Side chains at the interface of a minibinder and ribonuclease VapC

The target was ribonuclease VapC from the Patescibacteria group: MTRVFIDSSFFKAFVDPKDDFHTRAKGLWKKFVFHGQSLVTSNYILDETYTLIRCKLHLQKALQLRGILSHDALNLDVIRVTVDDDACAWGWFEKNWSKLSFTDCVSFAVMKRIGLTDVATFDTHFKRAGFTIVNTT

The starting binder was a 70-residue, three-helix miniprotein: SRSRDRSRAFERYLAMSPPEQLRRFVDLLDLILGKFKSNLGNGVSEAEIAEDVRWARAAAARYARQLAAQ

The site combined a nonpolar surface, including target Phe14, Val33, Phe34 and Ile68, with a target loop running from His71 to Asn75. Target Lys26, Lys30 and Asp72 offered charged partners. All structures and binding effects described here were computed, and none was measured. Each mutation was made in the parent, meaning the best binder so far, and judged against it.

Phe10Glu replaced a ring in the binder's first helix that rested on target Ala73, Leu74 and Asn75. With this change, predicted binding weakened sharply. No reliable bound structure emerged, but a carboxylate was presumably a poor cover for this uncharged stretch of loop.

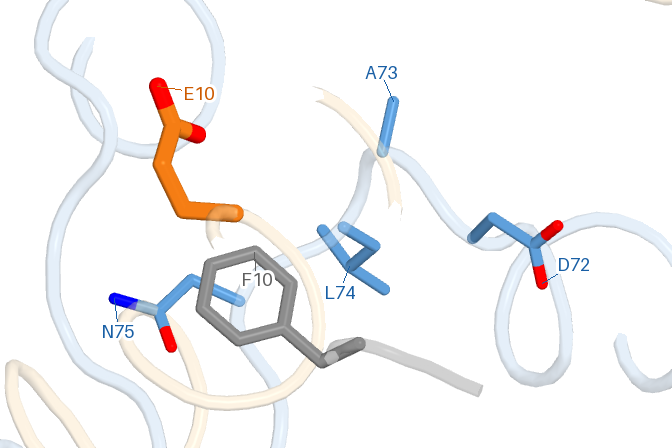
Phe10Glu overlaid on the parent's pose, with the old side chain gray, the new one orange and target Asp72 to Asn75 blue. Each close-up shows one of several predicted models, with close polar atoms joined by dashes; the description keeps to bonds found in a majority of the models.

Tyr13Met altered the same helix, where tyrosine lay against target Asp72 and Ala73. The mutation severely compromised computed affinity and left the binder's placement uncertain. A flexible chain may have been unable to reproduce the flat face of the ring.

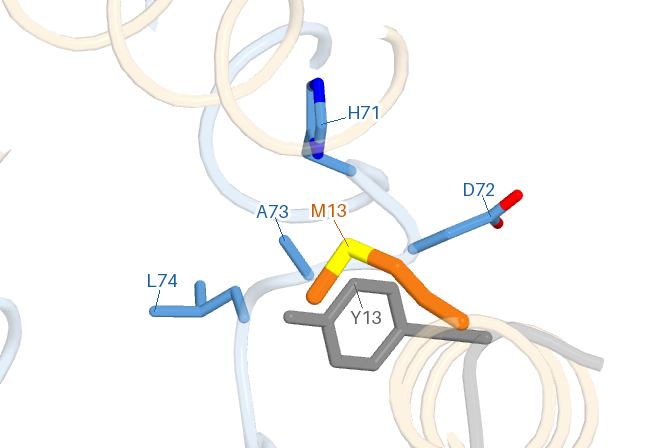
Tyr13Met on the parent's pose, beside target His71 to Leu74.

Leu28Thr changed a second-helix residue that touched target His71, Ala73 and Leu74, and whose backbone hydrogen-bonded to that histidine. The prediction was that it greatly weakened binding. Its contacts were unresolved, but threonine, being shorter and more polar, probably filled the space less well.

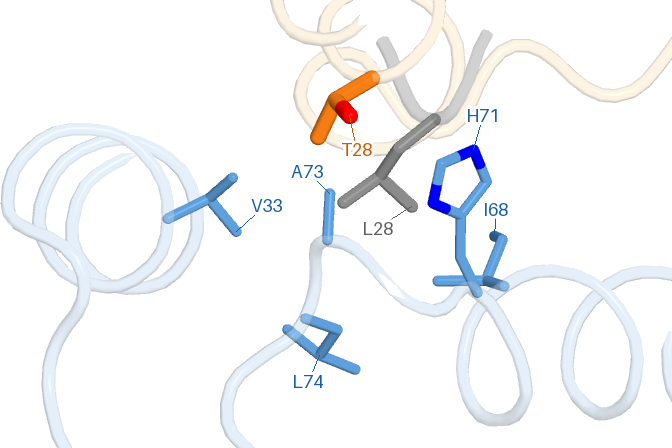
Leu28Thr among target Val33, Ile68, His71, Ala73 and Leu74.

Leu31Gln put an amide one turn farther along, where leucine met target Gly67 and Ile68. This mutant's modelled engagement faded badly, with no dependable pose. Glycine lets a neighbor approach the backbone closely, and burying a polar group there may have cost hydrogen bonds to water.

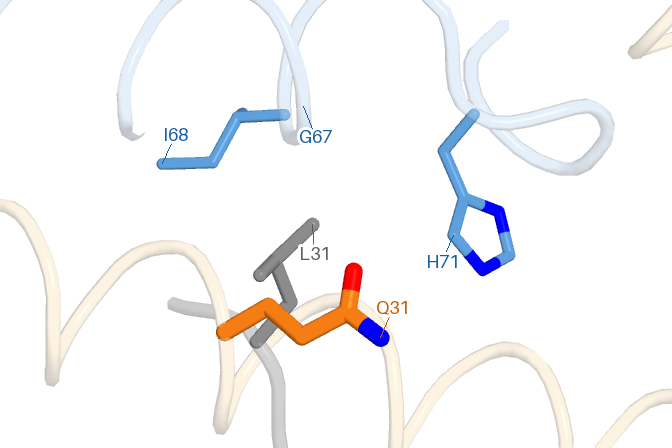
Leu31Gln on the parent's pose, facing target Gly67, Ile68 and His71.

Tyr13Ala cut the ring over target Asp72 and Ala73 down to a methyl group. With alanine, expected binding fell steeply. The complex could not be placed with confidence, and the simplest reading was again the loss of the ring's packing surface.

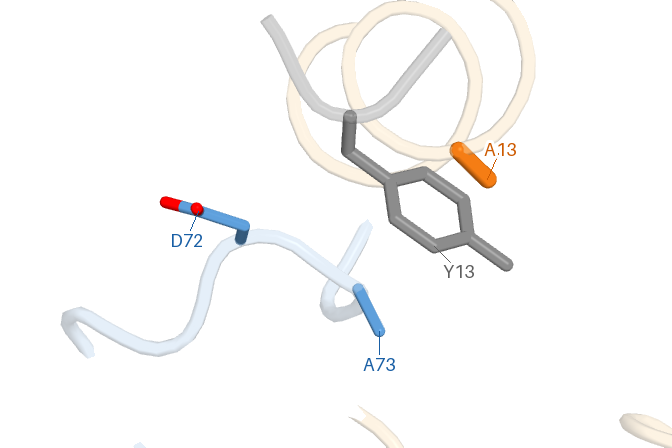
Tyr13Ala on the parent's pose, next to target Asp72 and Ala73.

Asp52Pro replaced a third-helix aspartate that formed salt bridges with target Lys26 and Lys30. The mutation heavily compromised predicted affinity, and no clear pose remained. Proline both removed the charge and lacked the backbone hydrogen that a helix uses, so either could have been responsible.

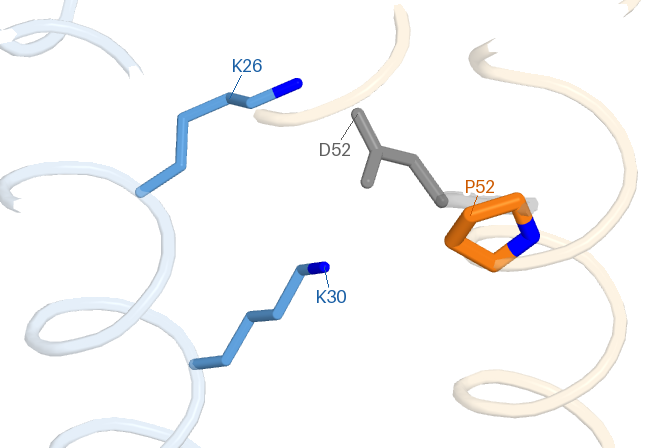
Asp52Pro on the parent's pose, opposite target Lys26 and Lys30.

Arg62His changed a third-helix residue that leaned on target Phe34. Binding was predicted to be much weaker, with uncertain contacts. Arginine can lay its long chain and charged tip across an aromatic ring, and histidine perhaps lacked the reach.

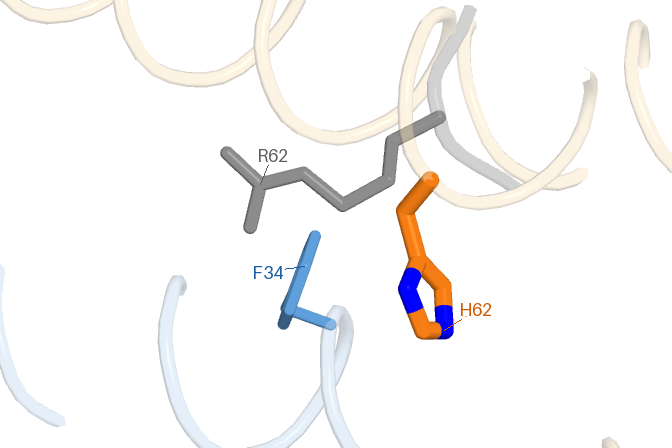
Arg62His beside target Phe34.

Ser3Trp enlarged a residue in the binder's N-terminal loop that only grazed target Asp77 and Val78. The mutant's computed engagement dropped far below the parent's. The bulky indole may have crowded the edge of the site, though without a trustworthy pose this remained speculation.

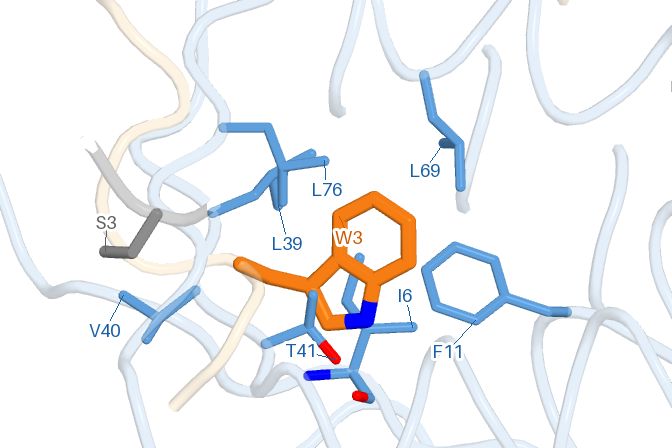
Ser3Trp on the parent's pose, with target residues including Phe11, Leu39, Leu69 and Leu76.

Arg6Leu, in the same loop, replaced an arginine that hydrogen-bonded to the backbone of target Leu69 and touched target Val78. With leucine, modelled binding weakened drastically and the pose became doubtful. A hydrocarbon side chain probably could not stand in for a long polar tether.

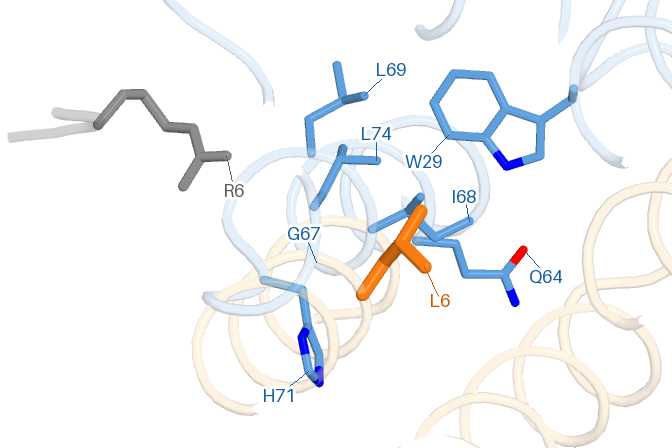
Arg6Leu on the parent's pose, with target residues including Ile68, Leu69, His71 and Leu74.

Tyr13Leu offered target Asp72 and Ala73 a branched aliphatic group in place of the binder's ring. The mutation greatly reduced expected affinity and gave no settled complex. Taken with methionine and alanine, it suggested that hydrophobicity alone was insufficient, although none of these separated the role of the ring from that of its hydroxyl.

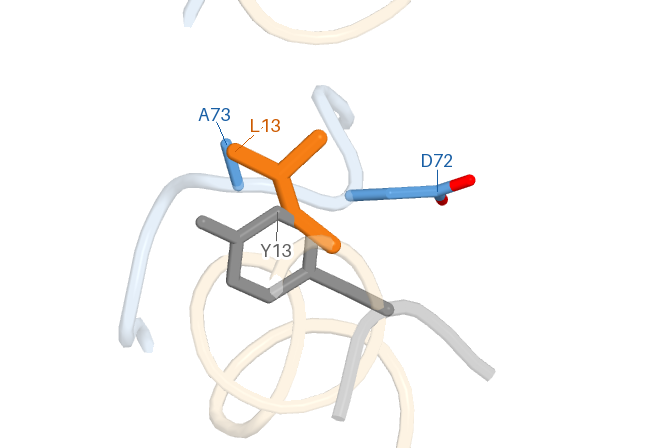
Tyr13Leu on the parent's pose, against target Asp72 and Ala73.

Leu29Lys introduced a charge at a second-helix position that lightly brushed target Val33. The calculation pointed to far weaker binding, with no secure placement. So small a contact did not explain the loss, and the leucine may instead have supported the binder's own fold.

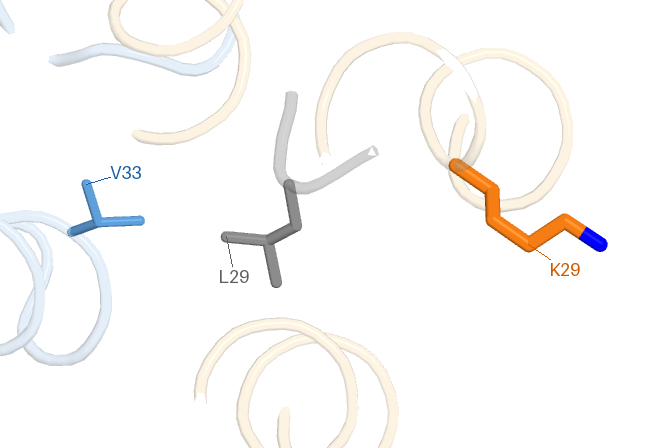
Leu29Lys on the parent's pose, near target Val33.

Asn39Leu altered the end of the second helix, where asparagine sat against target Pro17 and hydrogen-bonded to target Lys61. This mutant's predicted engagement faded severely, leaving its contacts unknown. Leucine was similar in size, so the missing amide was a plausible cause.

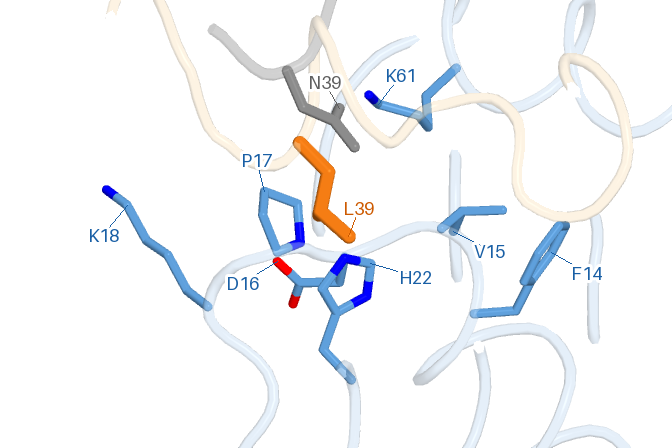
Asn39Leu on the parent's pose, with target residues including Phe14, Pro17 and Lys61.

Arg24Leu replaced a second-helix arginine that formed a salt bridge with target Asp72 and met target His71 through packing and a backbone hydrogen bond. With this mutation, computed binding deteriorated greatly. No firm pose was obtained, but leucine could not pair with the aspartate, which probably mattered.

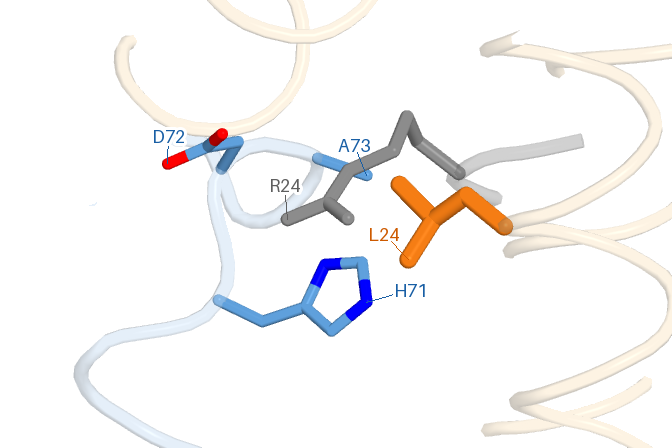
Arg24Leu on the parent's pose, alongside target His71, Asp72 and Ala73.

Ala9Glu lengthened a first-helix residue that just reached target Asp72. The mutation cut predicted affinity by a wide margin, and the bound arrangement was unclear. Repulsion between the carboxylates, or simple crowding, could have accounted for it.

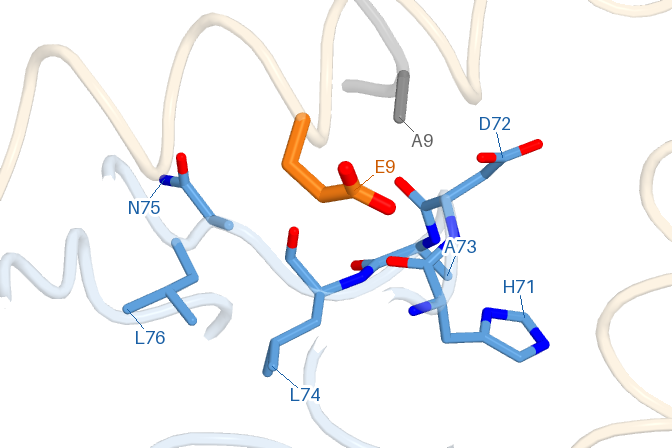
Ala9Glu on the parent's pose, by target His71 to Leu76.

Glu48Pro changed a residue early in the third helix that made only glancing contact with target Thr23. Binding was expected to be much poorer, and no convincing complex formed. The contact offered little explanation, so distortion of the helix by proline seemed more likely.

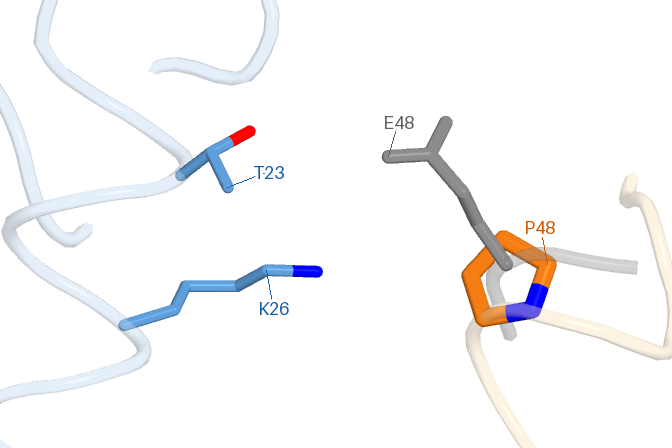
Glu48Pro on the parent's pose, near target Thr23 and Lys26.

Leu28Arg placed a long, charged side chain where leucine nestled among target His71, Ala73 and Leu74. The mutant's modelled engagement fell away sharply, without a reliable pose. Together with threonine, it implied that this spot preferred a nonpolar group of about leucine's size.

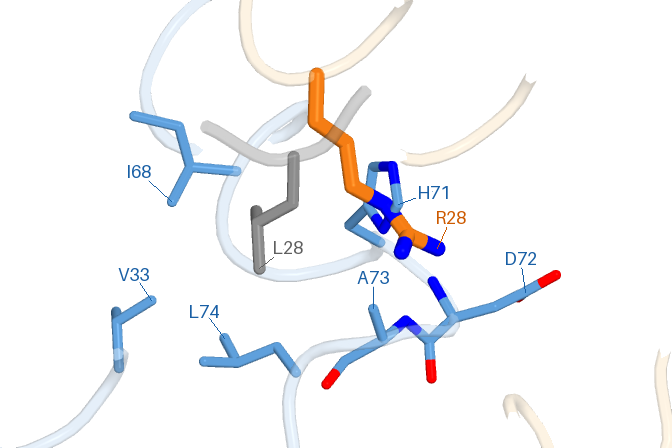
Leu28Arg on the parent's pose, amid target Val33, Ile68 and His71 to Leu74.

Ala59Val added two methyl groups to a third-helix residue that touched target Phe34. With valine, predicted binding improved greatly, and this mutant became the parent. Valine still met the same ring and probably filled the space beside it more snugly. Elsewhere, binder Asp27 gained a hydrogen bond to target His71, binder Phe36 gained contact with target Lys30, and binder Arg6 shifted its packing from target Val78 to Asp77. A small resettling of the whole interface may therefore have contributed.

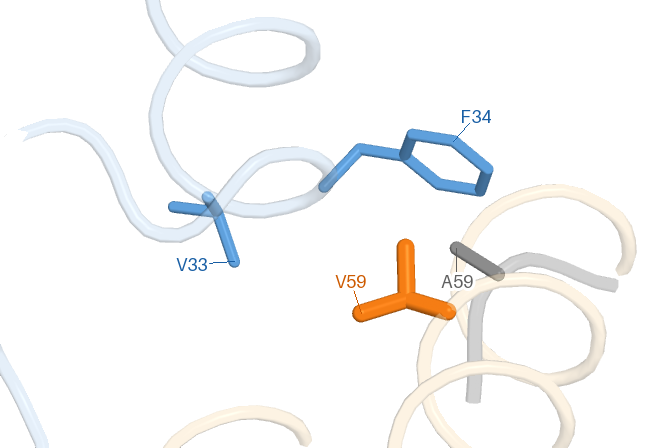
Ala59Val beside target Val33 and Phe34.

Arg6Thr, made in the new parent, shortened the arginine that now lay against target Asp77 and formed a salt bridge with it. The mutation strongly compromised computed affinity, left the pose undetermined and was not kept. As with leucine at this position, the loss of a long, positively charged hydrogen-bond donor was the likely reason.

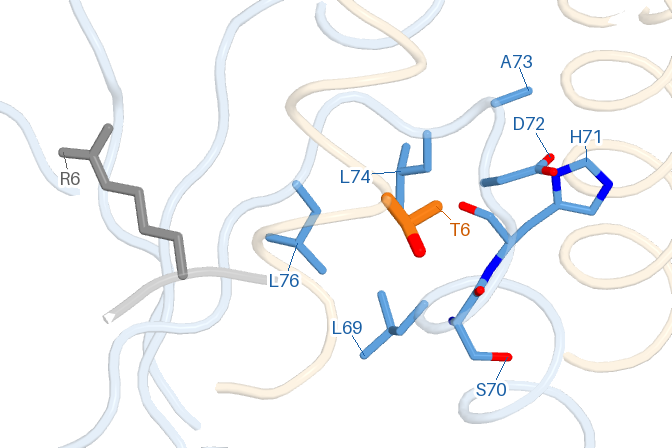
Arg6Thr on the parent's pose, with target Leu69 to Leu74 and Leu76.

Lys35Leu replaced a second-helix lysine that hydrogen-bonded to the backbone of target Phe14 and packed against target Phe14, Val15, Gln64 and Ile68. The prediction was that it strengthened binding, and it was carried forward. Leucine gave up the hydrogen bond but kept those packing partners and added target Lys61. Binder Phe25 lost its contact with target Ala73, and binder Trp55 its hydrogen bond to the backbone of target Lys30. The largely nonpolar pocket probably suited leucine because no charge had to be stripped of water to enter it.

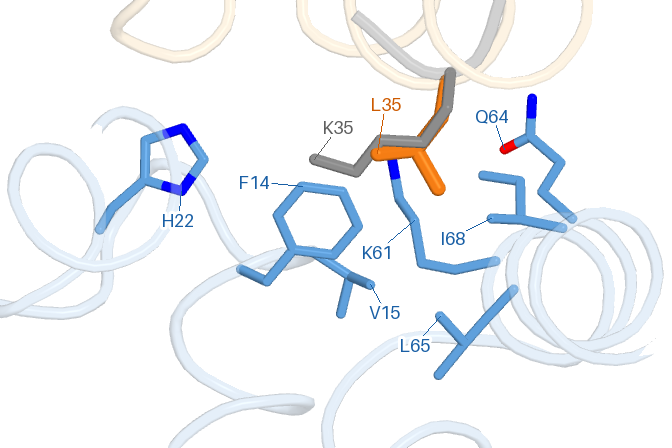
Lys35Leu among target residues including Phe14, Val15, Lys61, Gln64 and Ile68.

The best design overall was Ala59Val + Lys35Leu, which had a confidently modelled interface and was predicted to bind far better than the start: SRSRDRSRAFERYLAMSPPEQLRRFVDLLDLILGLFKSNLGNGVSEAEIAEDVRWARAVAARYARQLAAQ

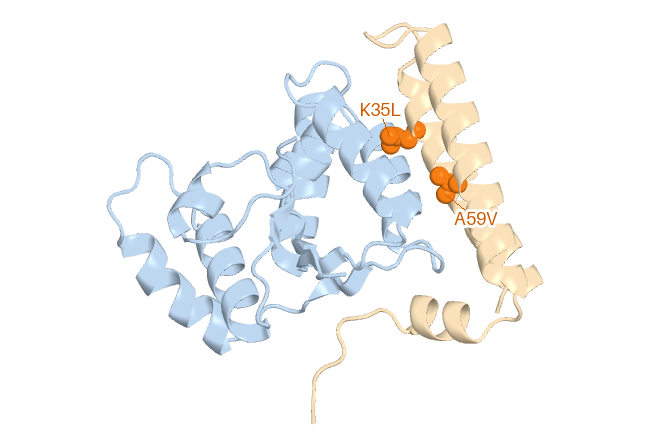
The final complex, with the target pale blue, the binder pale orange and the side chains from Ala59Val + Lys35Leu as orange spheres.

Taken together, the predictions favored nonpolar side chains against the target's helices: binder Val59 on target Phe34, binder Leu35 between target Phe14 and Ile68, and leucine retained at binder position 31. Along the target loop from His71 to Asn75, they favored the binder's aromatic Phe10 and Tyr13 and its aliphatic Leu28. Polar residues were preferred where they had specific partners, with binder Arg6 and Arg24 facing target Asp77 and Asp72, binder Asp52 bridging target Lys26 and Lys30, binder Asn39 reaching target Lys61, and binder Arg62 lying on target Phe34.

The predictions disfavored polar or charged replacements at binder positions 10, 28, 29 and 31, glutamate at 9, tryptophan at 3 and proline in the third helix. Because even peripheral mutations caused large predicted losses, the starting complex may have been marginal, and those losses could not rank the contacts by importance. The favored approach was to keep the rings, charge pairs and helices intact while fitting modest hydrophobic side chains to the target's nonpolar patches.